# Recognizing a helical face of hemerythrin with a nanobody

Aromatic side chains favor burial, whereas carboxylates are costly to take out of water unless they find a polar partner. This site on a bilaterian hemerythrin sets the two side by side on a mostly helical surface, and a nanobody must accommodate both. All structures and binding outcomes here are computer predictions, not measurements.

Target: MGKHAIPEPYKWNDSFQVFYDSIDKQHQGLFDGVFAVEKAPGDGGKLAALVKIVGDHFSAEEAMMTAKNYPAFSDHKAKHDEFLGTIKGLSAPVDGKTVDFAKDWLVNHIKEIDFGYKGKL

Starting nanobody: QVQLVESGGGLVQAGGSLRLSCAASRRLSDNYYMAWFRQAPGKEREFVAKILLFKDIKTYGDSVKGRFTISRDKGKNTVYLQMDSLKPEDTAVYYCAAGDFYSATPAAPGFDYWGQGTQVTVSS

Predicted structure:
């Protein structure tokens, strides 16, 4: 029961809104990045692009949290750092289990963790 | 629903070794941590070690780093805690836990499933 449904095809929809325009757009880009890797798992360039956009998104989101002294910032950053470290260790070709891991993480991180900051940043 | 059952606890002299096992009632997805926590009487539950089932990524609490090793059998639903160089301060009930990689709050450890615990007693 903590697991949210993975959309098929894998793309952002309104159920993922956190209601900050910049963050919602960045989340859309993350969905697109994971989908691009799924469709071209042997493409190391698409994997590298995903790692970059994940890192950039985490930095932007963390900056919004620190600007507001968001109480759960340290815990939230720890989850970001663990995921980013995990995907930096990946190599193409990216197997189906790895794609499923990334898809599941992103969906549930948004709905279980990011939703905690709704209306507070 | 997942049930976790710990085994391997007991009495051991300081400097000795003990191996704990945690059997899960079904296979967990790669997005799970399995973990060991411990609790001594009158103390708060302390993180010991965790393993992310995706590529077996391991993390240890500072008090056990270098002495304890978490592992699993890839063909089994079982996680192990090898405890070496045991000290009286390691005396506690040891709990196995499992939870989603992405679930956490500051008020809760982010682990949804817990075993009943196994007693480890280290005599001086």
């Amino acid at each position: 029961m903590g697991k949210h449904a993975i959309p098929e095809p894998y793309k952002w929809n309104d159920s993922f809104q956190v209601f900050y325009d910049s963050i919602d757009k960045q989340h859309q880009g993350l969905f697109d990045g994971v989908f691009a890797v799924e469709k071209a798992p042997g493409d190391g360039g698409k994997l590298a692009a995903l790692v970059k956009i994940v890192g950039d998104h985490f930095s932007a989101e963390e900056a919004m949290m620190t600007a507001k002294n968001y109480p759960a910032f340290s815990d939230h950053k720890a989850k970001h750092d663990e995921f980013l470290g995990t995907i930096k260790g990946l190599s193409a070709p990216v197997d189906g289990k790895t794609v499923d891991f990334a898809k599941d993480w992103l969906v549930n991180h948004i709905k279980e963790i990011d939703f905690g900051y709704k209306g507070k940043l | 629903q997942v049930q976790l059952v710990e085994s391997g606890g007991g009495l051991v002299q300081a400097g000795g070794s003990l191996r704990l096992s945690c059997a899960a009632s079904r296979r967990l997805s790669d997005n799970y941590y399995m973990a060991w926590f411990r609790q001594a009487p009158g103390k708060e539950r302390e993180f010991v070690a965790k393993i992310l089932l995706f590529k077996d990524i391991k993390t240890y609490g500072d008090s056990v780093k270098g002495r304890f090793t978490i592992s699993r059998d890839k063909g089994k639903n079982t996680v192990y805690l090898q405890m070496d160089s045991l000290k009286p301060e390691d005396t506690a009930v040891y709990y196995c836990a499992a939870g989603d990689f992405y679930s956490a709050t500051p008020a809760a450890p982010g682990f949804d499933y817990w075993g009943q615990g196994t007693q480890v007693t280290v005599s001086s």

Numbering is sequential along each chain, not by an antibody scheme. Mutations are always in the binder, and the residues they contact are the target's.

Initially, the binder's Asn31, Leu52, Phe54 and Phe101 surround the target's Phe101, while its Phe101 and Tyr102 lie against the target's Trp105. The binder's Tyr33 and Lys50 both engage the target's Glu82.

## The rim and Glu82

The first variant combines Lys55→Gly in CDR2 with Ala107→Arg in CDR3. Lys55 grazes the target's Leu90, and Ala107 has no lasting contact. Predicted affinity falls, and the starting design stays. No reliable pose emerges; glycine may loosen CDR2, but the two effects cannot be separated.

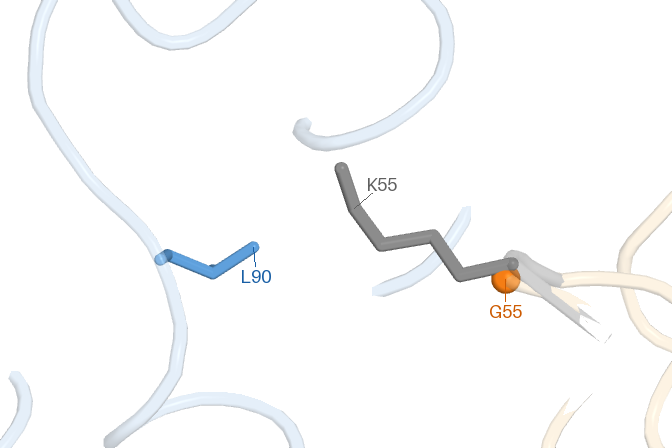
Lys55→Gly, laid onto the earlier pose near the target's Leu90, with the old side chain gray, the new one orange and target residues blue. Dashes in these pictures mark polar contacts in a single prediction; the description keeps to bonds found in a majority of the models.

Ala107→Arg is next paired with Ser103→Arg, replacing a CDR3 serine that brushes the target's Lys79. The calculation favors this pair, which becomes the best design so far. Arg107 forms a salt bridge with the target's Asp75, while Arg103 only skims Lys79 and Glu112. Charge complementarity is a plausible cause, though neither mutation is tested alone.

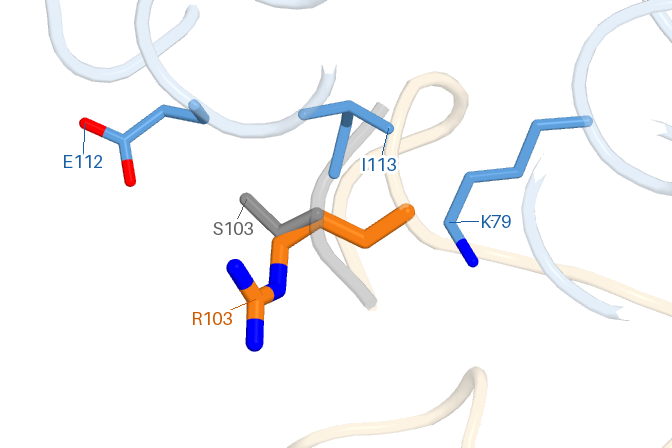
Ser103→Arg with the target's Lys79, Glu112 and Ile113.

Tyr33→Ser removes a CDR1 side chain that hydrogen-bonds to the target's Glu82. Predicted binding is much stronger, and the mutation is carried forward. Ser33 makes no steady contact, but the binder's Ala108 now packs against the target's Asp75. Removing the ring may let the loops seat better, outweighing both the lost bond and a new closeness between the binder's Asp100 and the target's like-charged Asp104.

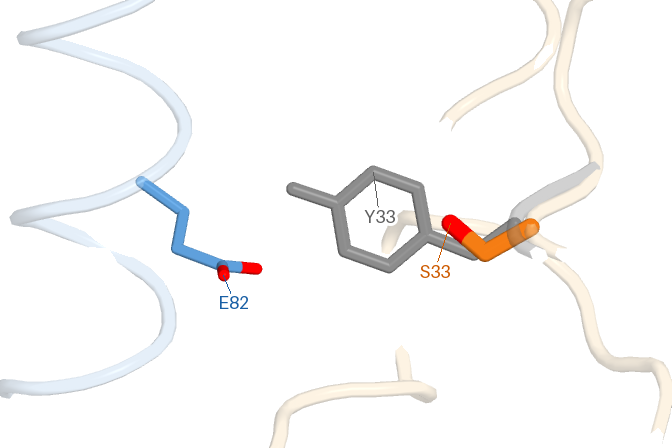
Tyr33→Ser with the target's Glu82.

## The aromatic center

Phe101→Tyr and Tyr102→Met alter neighbors in CDR3. The phenylalanine rests on the target's Glu82, Phe83, Phe101 and Trp105, and the tyrosine now lies on Asn108, Glu112 and Ile113. The modelled interface deteriorates sharply. Tyr101 hydrogen-bonds to the target's Asp104 and Trp105 backbone but leaves Glu82 and Phe83, while Met102 touches Asn108 and His109. The new bonds may not repay the lost packing.

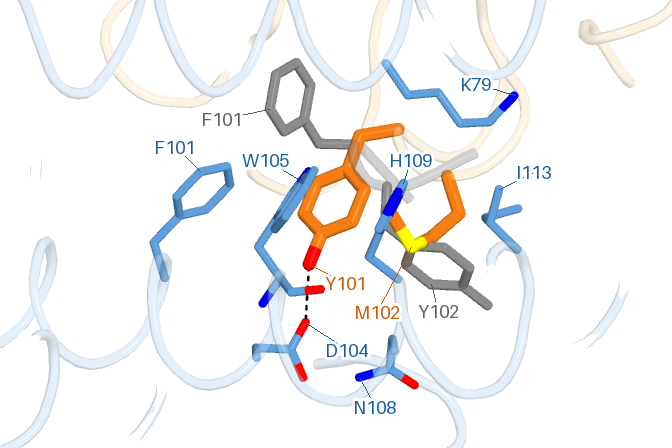
Phe101→Tyr and Tyr102→Met among the target's Phe101, Asp104, Trp105, Asn108 and His109.

Another variant joins Tyr102→Met to Asn31→Tyr, replacing a CDR1 asparagine that hydrogen-bonds to the target's Asp104. Predicted affinity is about level, so neither is kept. The pose shifts: Tyr31 retains that bond and packs on the target's Met1, Phe101 and Asp104, and Met102 reaches Trp105, Asn108 and His109. Losses may offset these gains, including the bond from the binder's Ser29 to the target's Met1 backbone.

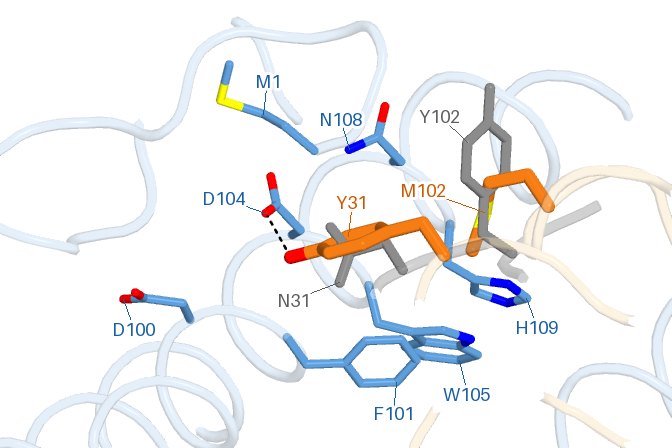
Asn31→Tyr and Tyr102→Met with the target's Met1, Phe101, Asp104, Trp105 and Asn108.

Phe101→Tyr alone adds just a hydroxyl to the ring lying against the target's Phe83 and Trp105. Predicted binding is weaker. Tyr101 again trades packing on the target's Glu82 and Phe83 for hydrogen bonds, and the binder's Asn31 loses its bond to Asp104. In this setting, the two binder residues may compete for one carboxylate.

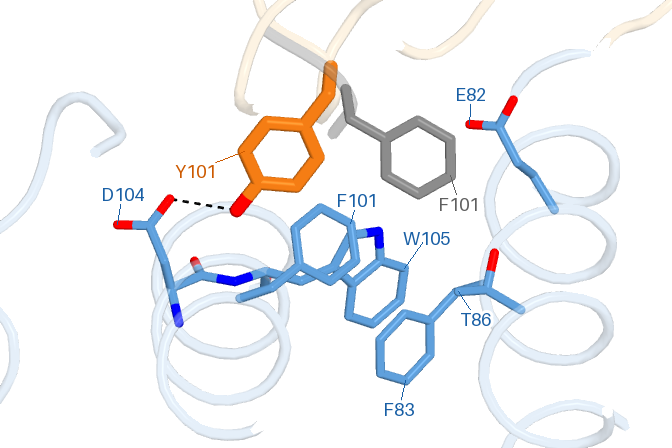
Phe101→Tyr with the target's Glu82, Phe83, Phe101, Asp104 and Trp105.

Phe101→Tyr then comes with Phe111→Trp, at a CDR3 position without steady target contact. The calculation strongly disfavors the pair. Tyr101 behaves much as before, and Trp111 stays off the target. Contacts do not explain the larger drop; the bulkier ring might disturb the loop from within.

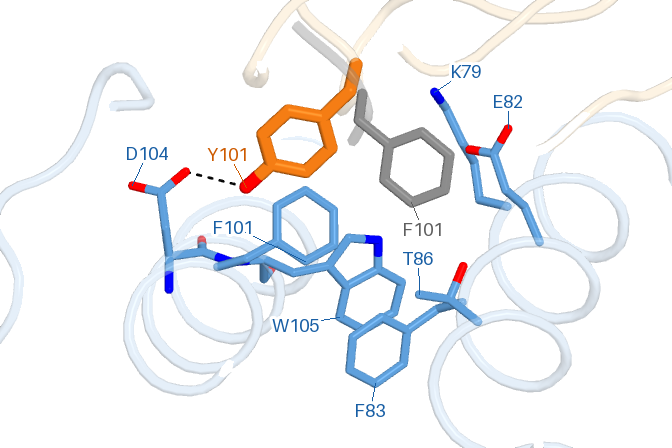
Phe101→Tyr with the target's Lys79, Phe83, Phe101, Asp104 and Trp105.

## Polar contacts beside the center

Asn31→Tyr, at the target's Asp104, is combined with Ile57→Thr, where a CDR2 isoleucine packs on Thr86. Predicted affinity declines. Thr57 hydrogen-bonds to the target's Thr86, while Tyr31 packs on Met1, Phe101 and Asp104 without a hydrogen bond. Leaving that carboxylate short of a partner may be the cost.

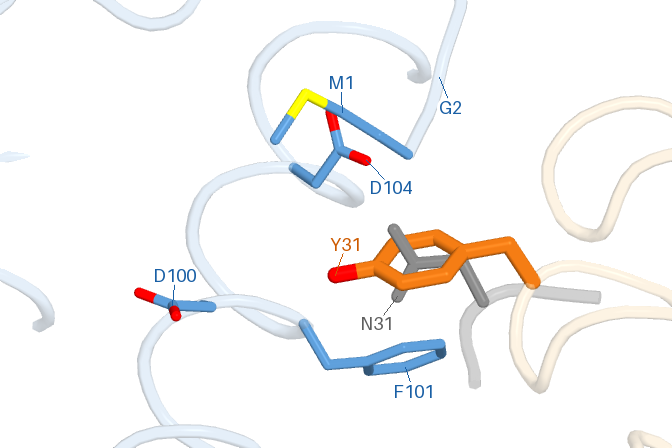
Asn31→Tyr with the target's Met1, Phe101 and Asp104.

Ser29→Tyr replaces the CDR1 serine bonded to the target's Met1 backbone, and Asp100→Glu lengthens the CDR3 acid near the target's Asp104. Predicted binding hardly changes, and the variant is set aside. Tyr29 only brushes Met1, and Glu100 preserves the like-charge encounter, so any repulsion probably remains.

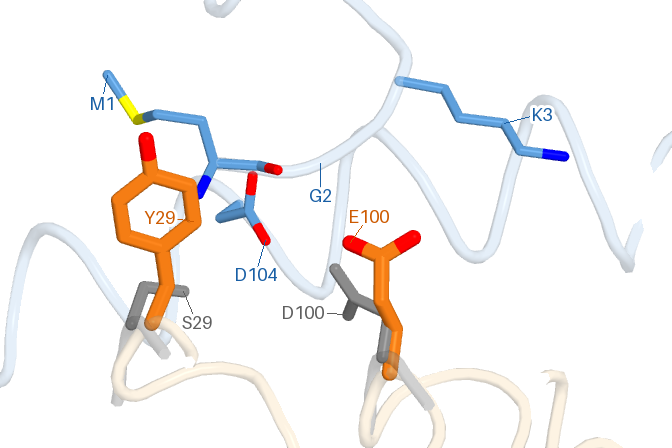
Ser29→Tyr and Asp100→Glu with the target's Met1, Gly2, Lys3 and Asp104.

## The faces of the loops

Thr59→Arg changes a CDR2 residue at the fringe of the target's Glu82, while Phe101→Val replaces the ring on Glu82, Phe83, Phe101 and Trp105. Predicted affinity falls steeply. The model finds no dependable pose. Valine is probably too small to cover this patch, although the arginine may contribute.

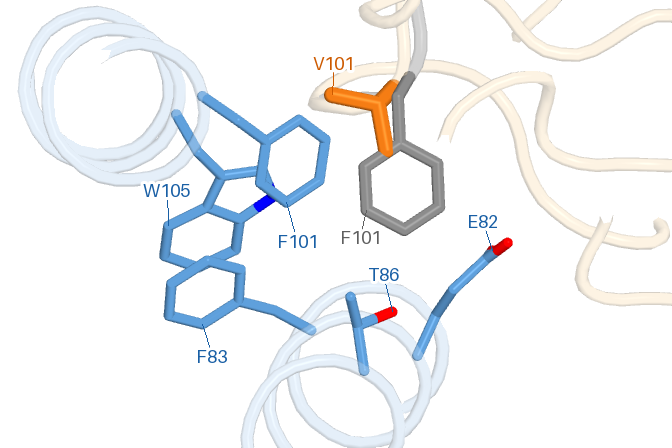
Phe101→Val with the target's Glu82, Phe83, Thr86, Phe101 and Trp105.

In CDR3, Arg103→Gln removes a charge lightly touching the target's Lys79 and Ile113, and Thr105→Ile replaces a residue packed on Ala78 and Lys79. The modelled interface deteriorates greatly. The pose is too uncertain for contacts to explain why, though losing positive charge near an acidic surface could matter.

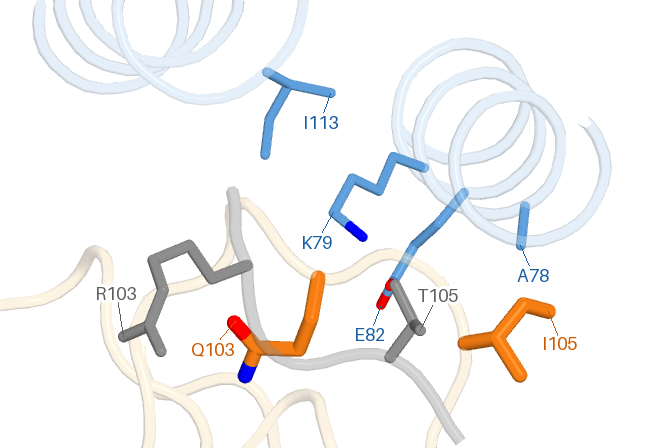
Arg103→Gln and Thr105→Ile with the target's Ala78, Lys79, Glu82 and Ile113.

Asn31→Tyr and Phe101→Tyr now come together, replacing the asparagine bonded to the target's Asp104 and the ring on its Phe83 and Trp105. Predicted affinity rises, making this the best design so far. Tyr31 packs on the target's Met1, Phe101 and Asp104, while Tyr101 hydrogen-bonds to the Asp104 side chain and the backbone of Asp104 and Trp105. Since Phe101→Tyr alone is disfavored, the tyrosines appear to cooperate: one adds packing, and the other supplies the carboxylate's partner.

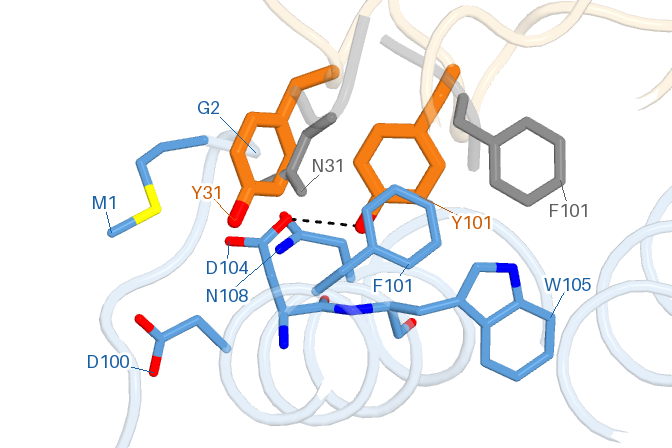
Asn31→Tyr and Phe101→Tyr with the target's Met1, Phe101, Asp104 and Trp105.

Lys50→Arg alters the CDR2 salt bridge to the target's Glu82, and Thr105→Ile changes a residue now resting on Asp75 and Lys79. The calculation disfavors this variant. Both new residues keep the same partners, so the contacts offer no explanation. Arginine may fit less neatly, or isoleucine may suit its charged surroundings poorly.

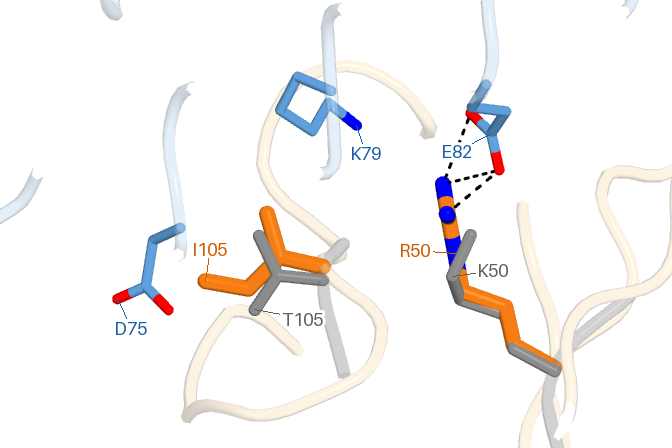
Lys50→Arg and Thr105→Ile with the target's Asp75, Lys79 and Glu82.

Ile57→Thr returns alongside Tyr102→Met. The isoleucine packs on the target's Thr86, and the tyrosine on Gly2, Asn108 and Glu112. Predicted binding is stronger, and both mutations are kept. Thr57 hydrogen-bonds to the target's Thr86, and Met102 lies across Trp105, Asn108, His109 and Ile113. The backbone of the binder's Tyr101 and Ala104 gains hydrogen bonds to the target's Lys79. Flexible methionine may let CDR3 settle, but neither mutation is isolated, and earlier variants containing them brought no gain.

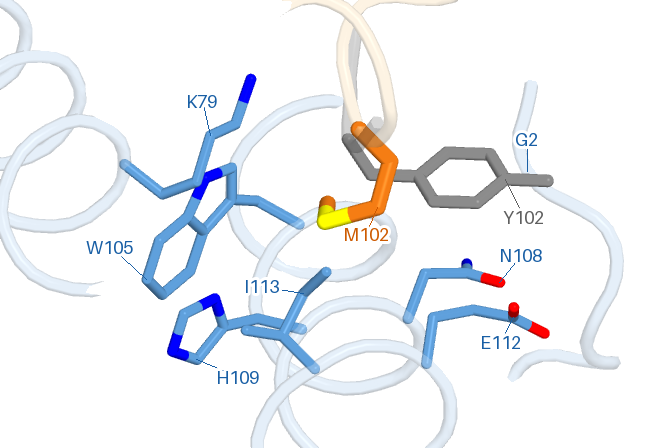
Tyr102→Met with the target's Lys79, Trp105, Asn108, His109 and Ile113.

Tyr31→Phe takes the hydroxyl from the ring on the target's Met1, Phe101 and Asp104, while Ser33→Pro replaces a serine just within reach of Glu82. Predicted affinity drops sharply. No trustworthy pose results. Proline may distort the end of CDR1, though the missing hydroxyl could also matter.

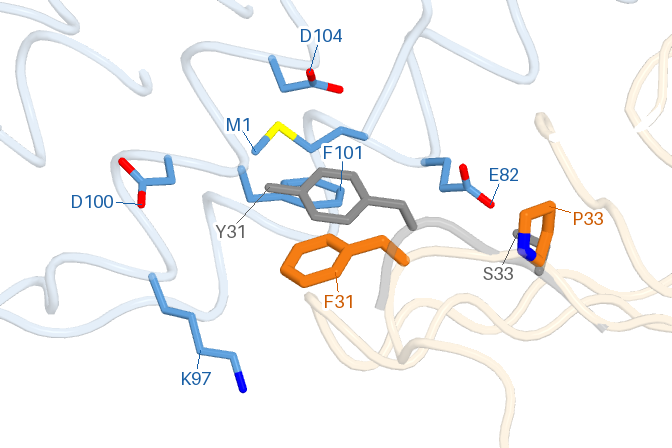
Tyr31→Phe and Ser33→Pro, laid onto the earlier pose near the target's Met1, Glu82, Phe101 and Asp104.

## What the site asks of a binder

The best design overall carries Asn31→Tyr, Tyr33→Ser, Ile57→Thr, Phe101→Tyr, Tyr102→Met, Ser103→Arg and Ala107→Arg. Its interface is modelled with confidence, and its predicted binding is much stronger than at the start.

Final nanobody: QVQLVESGGGLVQAGGSLRLSCAASRRLSDYYSMAWFRQAPGKEREFVAKILLFKDTKTYGDSVKGRFTISRDKGKNTVYLQMDSLKPEDTAVYYCAAGDYMRATPRAPGFDYWGQGTQVTVSS

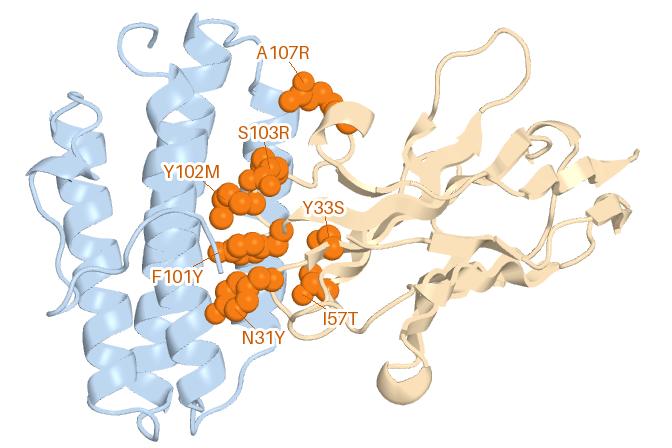
The final complex, with the target pale blue, the binder pale orange and side chains that differ from the start as orange spheres.

The predictions favor covering the target's Phe101 and Trp105 with the binder's Tyr31, Leu52, Phe54 and Tyr101, with the last also hydrogen-bonding to the target's Asp104. Tyrosine at binder position 101 is favored only alongside Tyr31. In that setting, the binder's Met102 along the target's Trp105 and His109 is favored together with Thr57 facing Thr86. Around the center, the binder's Lys50 and Arg107 balance the target's Glu82 and Asp75, and a small serine at binder position 33 gives the clearest individual gain.

The calculations argue against tyrosine at binder position 33. They also disfavor variants containing Pro33 with Phe31, Arg50, Gly55, Val101 with Arg59, Gln103, Ile105 or Trp111, although each of these binder mutations was tried only in a pair.